Designing a minibinder against the KH-like domain of GTPase Der

The target was the KH-like domain of GTPase Der from Ureaplasma urealyticum serovar 10.

Target sequence: RKVATSLLNDVVIKANAFQEPPPFKGGRISISYVVQVQSQIPTFVLKCNNPKFLHFSYARYIENEIRKAFGFDSVPITLYWQDKN

Starting binder sequence: MSLREKIIEKLKEKLDEMSPEDREKLIEAIKIVKEDIDYEKLLEESEKFAIAMHVYKLDNGIKIILGLDDDGEVYVEIYDPDDVLLAVIEFKVD

A model of the two together, with the target as the first chain:
Amino acid sequence: RKVATSLLNDVVIKANAFQEPPPFKGGRISISYVVQVQSQIPTFVLKCNNPKFLHFSYARYIENEIRKAFGFDSVPITLYWQDKN
Amino acid sequence: MSLREKIIEKLKEKLDEMSPEDREKLIEAIKIVKEDIDYEKLLEESEKFAIAMHVYKLDNGIKIILGLDDDGEVYVEIYDPDDVLLAVIEFKVD
């Protein structure tokens, strides 16, 4: 199931504003944008600065926010995080 | 030691700390971790993405969350059907 890219980014931006990523390994991740890629299960790529500073618990938070917003409660999903640069 | 073997080793260490009922649930999850996850794909993803995170849901309601980054950090969470955390492991592979 494909979701509108503008709505997807709106959800991620609002989730990030509500709960900012904590510092991890001496830095903070900065999320730039998200896209959905074609796949048999819902699959999302988050573009960000310095993903090495991302703790998996924050990745889980963002995944849960996407899942809640678009009704993926009972399905497997995949999240990839990729350095913007 | 392979990524599969390291994950299984760490999860088996958790078995000794659990009730018999929880132990049975974790053993079911370990079978999926051992047999049903495509580790070749995961390793390919770690070369392409900074972090890849997969959520697997078993037919009995057990959930496995597996994360791998490009620096060899591995994260596994396992939940029972009532969303109670059974095990968390985090480690680095070289």

All structures, and all verdicts on whether binding rose, fell or held steady, were computed rather than measured.

1. The first design changed the binder from F to R at position 49, I to T at 65, L to G at 68 and E to L at 73. F49 had rested on target V45, Y80 and Q82, and I65 on target R60, while the other two grazed target F56. The result was a large predicted loss. No reliable complex emerged, perhaps because an aromatic contact was removed or because glycine loosened the binder's second strand.

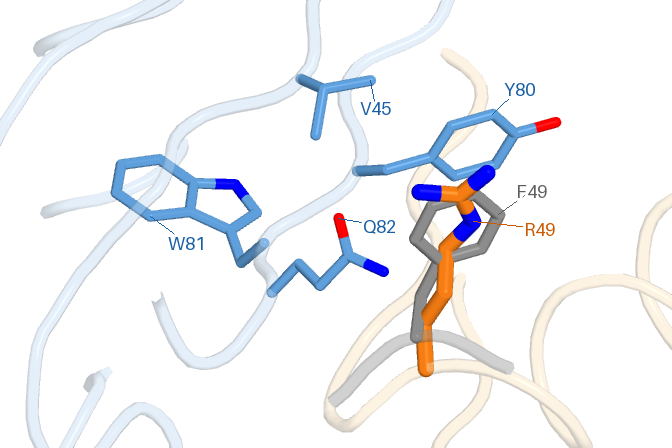
F to R at position 49 with target V45, Y80, W81 and Q82, showing the old side chain in gray, the new one in orange and target residues in blue. The close-ups each come from a single predicted structure, whose polar contacts are dashed; only those that persist from model to model count as bonds in the text.

2. This design combined I to T at position 51, H to N at 54, Y to W at 75 and E to D at 77. On the target, I51 had touched L54, F56 and W81, while the other three met T78, F56 and R60, respectively. The predicted effect was negative. The hydrogen bonds and salt bridge at these positions survived, but T51 lost target F56 and N54 no longer packed against target T78, so thinner packing may have been responsible.

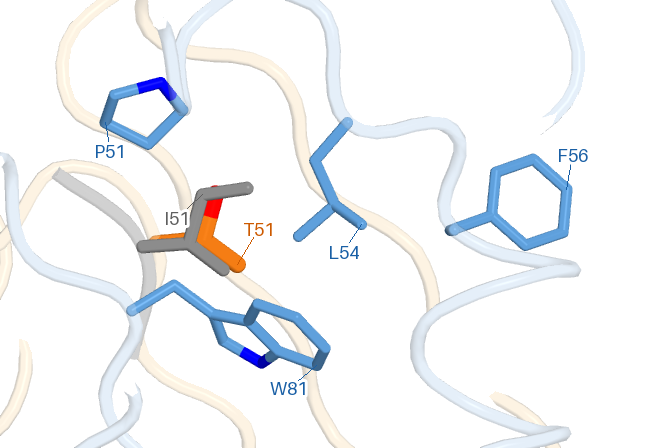
I to T at position 51, with target P51, L54, F56 and W81.

3. The substitutions were A to L at position 52, V to R at 55 and Y to W at 75. The old side chains had lain against target Y80, E63 and F56, respectively. Together they were predicted to impair binding severely, and the binder could not be placed with confidence. Larger residues at 52 and 55 may have obstructed its first strand, which had paired with the target through backbone hydrogen bonds.

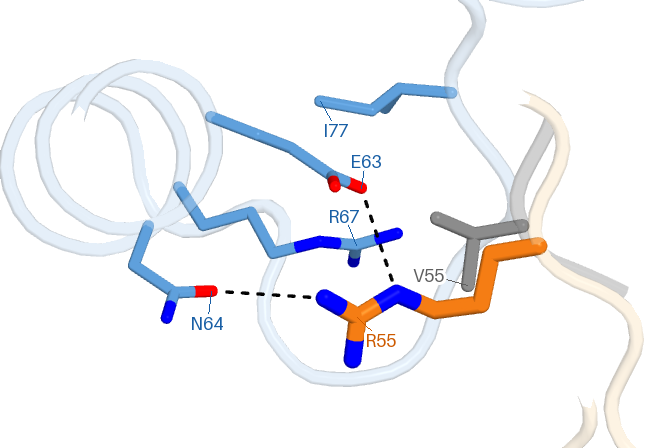
V to R at position 55, with target E63, N64, R67 and I77.

4. Next came E to R at position 45, K to E at 48 and F to M at 49. E45 had hydrogen-bonded to target Y80, K48 had brushed target Q82, and F49 had covered both along with target V45. A large predicted loss followed. With no dependable pose, disruption around target Y80 was only a plausible explanation.

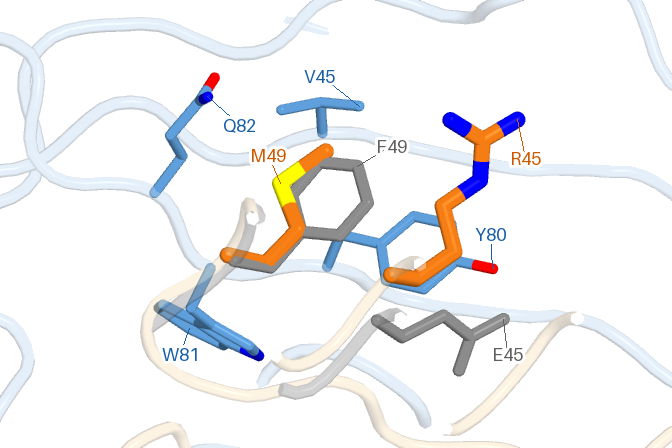
F to M at position 49 and E to R at 45, with target V45, Y80, W81 and Q82.

5. A single substitution, V to A at position 55, replaced a residue that leaned on target E63 and paired with the backbone of target I77. It was predicted to improve binding, and the design became the parent sequence. A55 kept the backbone bond but gave up the E63 contact. Alanine usually favors strands less than valine does, so the benefit may have come from relieved crowding against the target's helix.

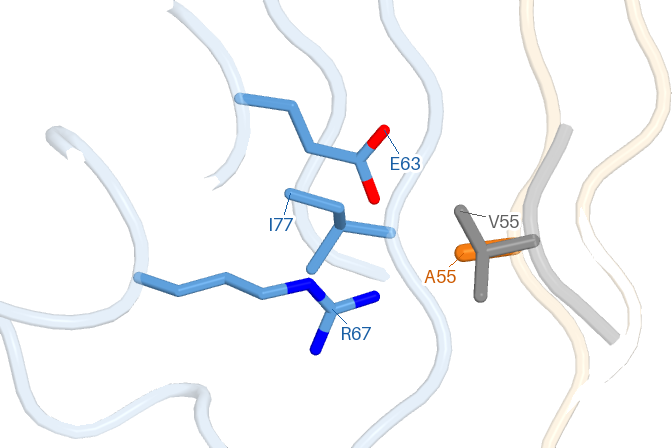
V to A at position 55, with target E63, R67 and I77.

6. The new parent sequence received I to L at position 51, K to S at 57, G to R at 67 and Y to H at 75. K57 had hydrogen-bonded to target S74, and the other three had bordered target F56, G67 only lightly. The predicted effect was strongly negative, with no credible bound arrangement. Arginine may not have fitted where glycine had been, although its effect was not isolated.

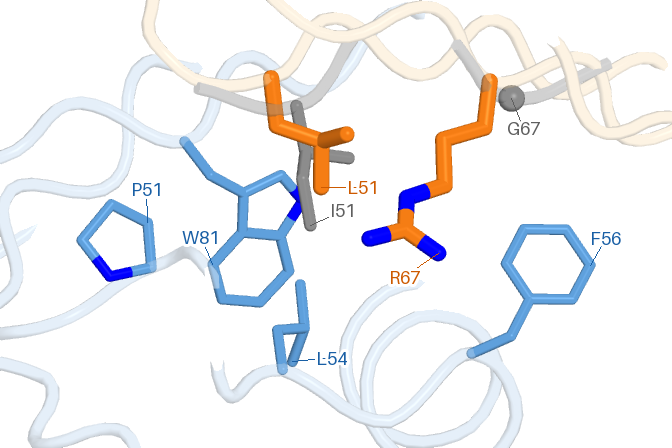
I to L at position 51 and G to R at 67, with target P51, L54, F56 and W81.

7. This design carried E to V at position 45, I to Y at 51, M to S at 53 and L to Y at 68. E45 had bonded to target Y80, I51 and M53 had together covered target L54, F56, A59, R60 and W81, and L68 had skimmed target F56. Binding was predicted to suffer greatly, and the model found no trustworthy pose. Enlarging one central hydrophobic residue while shrinking the other could have spoiled the fit.

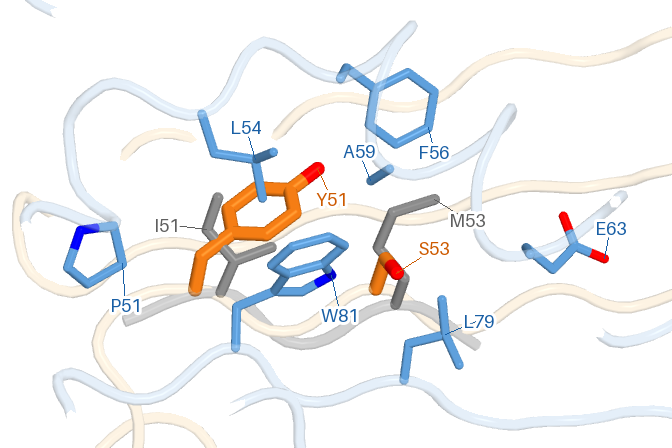
I to Y at position 51 and M to S at 53, with target residues including L54, F56, A59 and W81.

8. The substitutions were K to E at position 57, D to K at 59, G to A at 67 and L to T at 85. K57 had bonded to target S74 and G67 had grazed target F56, while the others had no stable partner. This was a predicted gain, and all four entered the parent sequence. E57 formed a salt bridge with target R67 and a hydrogen bond to the backbone of target S74, despite the like charge of nearby target D73. A67 settled against target F56, whereas K59 and T85 made only glancing contacts. Binder M53 shifted from target R60 to E63, and binder A55 engaged target E63 and R67. The salt bridge and added methyl group were plausible contributors, though neither was tested alone.

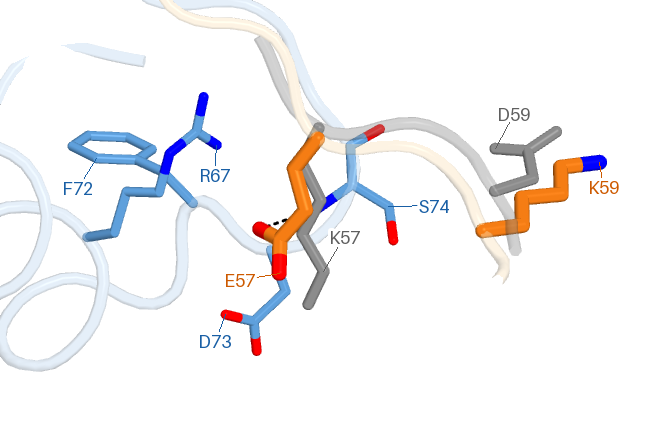
K to E at position 57 and D to K at 59, with target R67, F72, D73 and S74 and the old binder overlaid on the new pose.

9. The only substitution was H to W at position 54, where histidine had rested on target T78. The predicted effect was negative. Tryptophan retained that contact and added a hydrogen bond to target Y80, so the contacts did not explain the result.

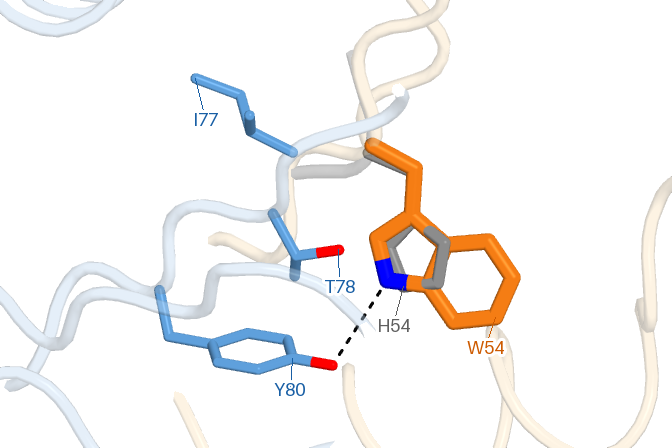
H to W at position 54, with target I77, T78 and Y80.

10. This design joined A to G at position 50, D to K at 70 and Y to K at 79. A50 had touched target P51 and paired with the backbone of target W81, Y79 had lain against target R60, and D70 had no lasting contact. A predicted loss resulted. G50 lost the backbone bond, although binder I51 picked up target P51, and K79 put a positive charge beside target R60. Both strand flexibility and repulsion may have contributed.

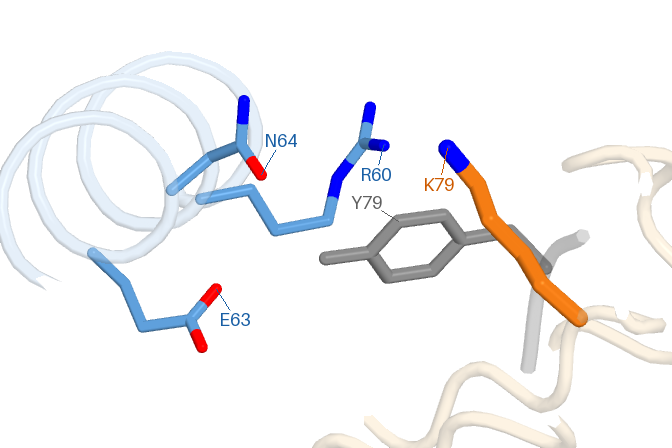
Y to K at position 79, with target R60, E63 and N64.

11. Next were M to Q at position 53, K to E at 59 and Y to L at 75. M53 had nestled among target A59, E63 and L79, K59 had brushed target S74, and Y75 had met target F56. The set was predicted to impair binding. Q53 gained hydrogen bonds to target A59 and W81 but lost E63, while the other two kept their contacts. The new bonds may not have repaid the cost of taking a polar amide out of water.

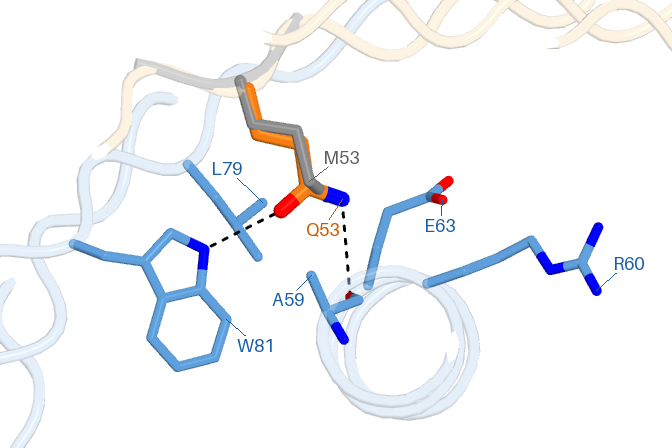
M to Q at position 53, with target A59, R60, E63, L79 and W81.

12. The parent sequence took E to W at position 45, M to Y at 53, E to D at 77 and T to V at 85. E45 had hydrogen-bonded to target Y80, and M53 had contacted target A59, E63 and L79. E77 had formed a salt bridge with target R60, which T85 just reached. The predicted loss was large. Y53 added contact with target F56 and a hydrogen bond to target E63, but the Y80 bond and the salt bridge vanished. Binder A67 also left target F56, and binder K63 came near target R60. Poorer charge pairing and displacement by tyrosine were both possible causes.

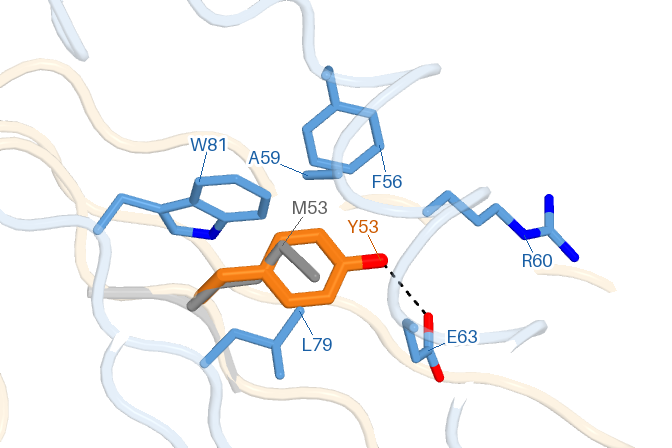
M to Y at position 53, with target F56, A59, R60, E63, L79 and W81.

13. This design introduced I to E at position 27, I to V at 51 and L to M at 68. Of these, only I51 had steadily touched the target, at L54 and W81. The predicted effect was positive, and all three passed into the parent sequence. V51 kept those contacts and its backbone bond while also reaching target F56, whereas E27 and M68 made no consistent contact. Valine may have seated the strand better, but indirect effects from the other two could not be excluded.

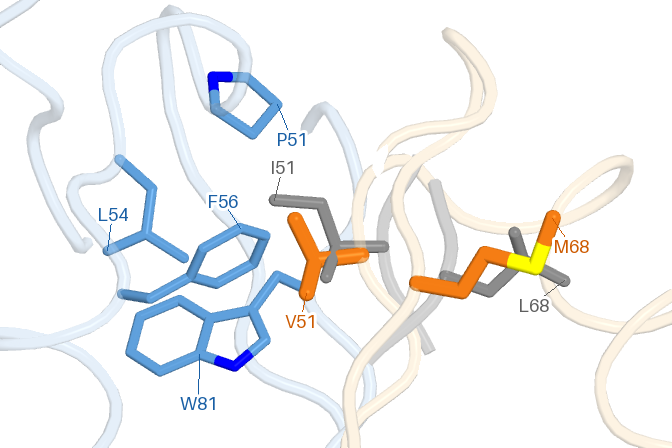
I to V at position 51 and L to M at 68, with target P51, L54, F56 and W81.

14. The substitutions were F to N at position 49, K to N at 59, K to H at 63 and I to Q at 65. F49 had lain on target Y80 and Q82, and I65 on target R60, while the lysines skimmed target S74 and N64. Predicted binding was essentially unchanged, and the parent sequence was retained. N49 and Q65 preserved the packing, suggesting that these sites tolerated polar residues. A new hydrogen bond from N49 to target Q82 may have offset one lost between binder H54 and target T78.

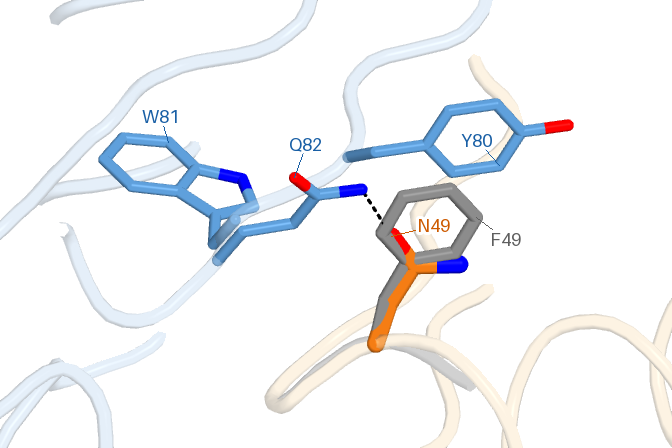
F to N at position 49, with target Y80, W81 and Q82.

15. This design combined E to T at position 57, M to Q at 68, Y to E at 75 and Y to R at 79. E57 had engaged target R67 and S74, Y75 target F56, and Y79 target R60 and N64, while M68 had no regular partner. The outcome was a predicted loss. E75 gained a salt bridge to target R60, but binder D83 lost its own, and R79 brought a like charge close. T57 kept only faint contacts, so poorer electrostatics at both target arginines was a likely reason.

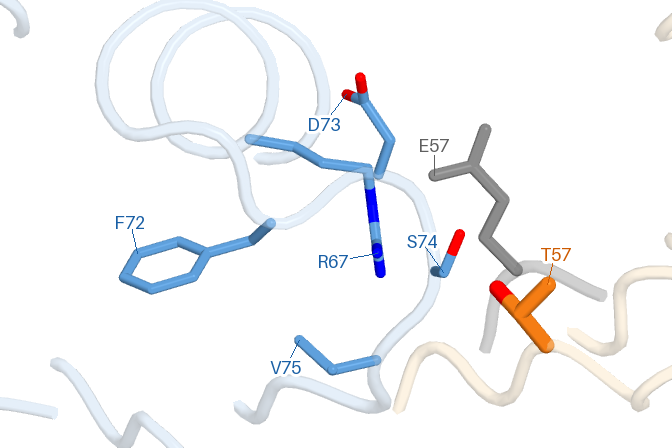
E to T at position 57, with target R67, F72, D73, S74 and V75.

16. Next came A to W at position 50, H to L at 54, A to W at 55 and Y to W at 79. The alanines had paired with the target backbone at W81 and I77, while H54 and Y79 had hydrogen-bonded to target T78 and N64. The predicted effect was strongly negative, and no convincing complex formed in the model. Tryptophans in place of the alanines probably left too little room for the strands to meet.

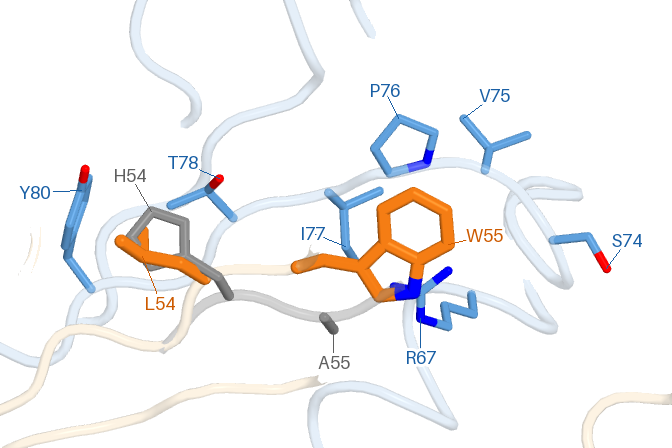
A to W at position 55 and H to L at 54, with target residues including R67, I77, T78 and Y80.

17. The substitutions were A to P at position 52, K to L at 59 and Y to L at 79. A52 had touched target Y80, K59 had grazed target S74, and Y79 had engaged target R60 and N64. They were predicted to impair binding greatly, leaving the binder's placement uncertain. Proline, which lacks a backbone amide hydrogen and tends to distort strands, was the likeliest cause.

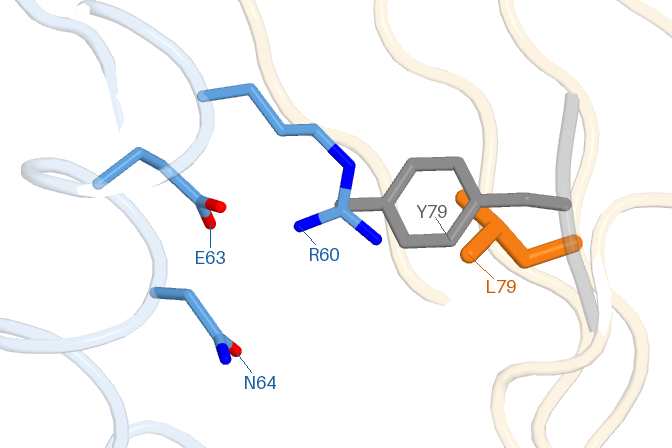
Y to L at position 79, with target R60, E63 and N64.

Design 13 was the best overall, with a large predicted gain over the start and a confidently modelled interface. It accumulated the substitutions of designs 5, 8 and 13.

Final binder sequence: MSLREKIIEKLKEKLDEMSPEDREKLEEAIKIVKEDIDYEKLLEESEKFAVAMHAYELKNGIKIILAMDDDGEVYVEIYDPDDVTLAVIEFKVD

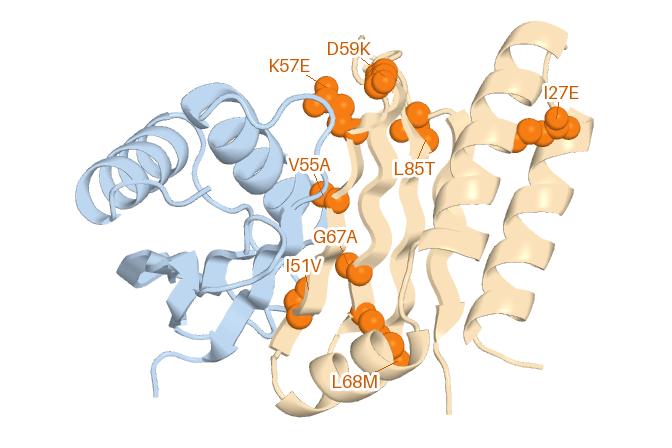
The whole final complex, with the target in pale blue, the binder in pale orange and side chains that differ from the start as orange spheres.

The predictions favored a binder strand whose backbone at positions 50, 51, 53 and 55 paired with target W81, L79 and I77. Along it, the best design had alanine at 50, 52 and 55, a compact branched hydrophobic residue at 51, flexible methionine at 53 and histidine at 54. Only the preferences for alanine over valine at 55 and histidine over tryptophan at 54 were shown by single substitutions.

Around that strand, the predictions favored acidic residues facing the target's arginines, with binder E57 at target R67 and binder E77 and D83 at target R60. Binder A67 and Y75 supplied packing for target F56, binder Y79 met target R60 and N64, and binder E45 hydrogen-bonded to target Y80. Positions 49 and 65 accepted polar amides. On the evidence of combined substitutions, the features to avoid were bulk at 50, 52 or 55, glycine or proline in the pairing strand, polar or aromatic replacements at 51 and 53, and added positive charge near target R60.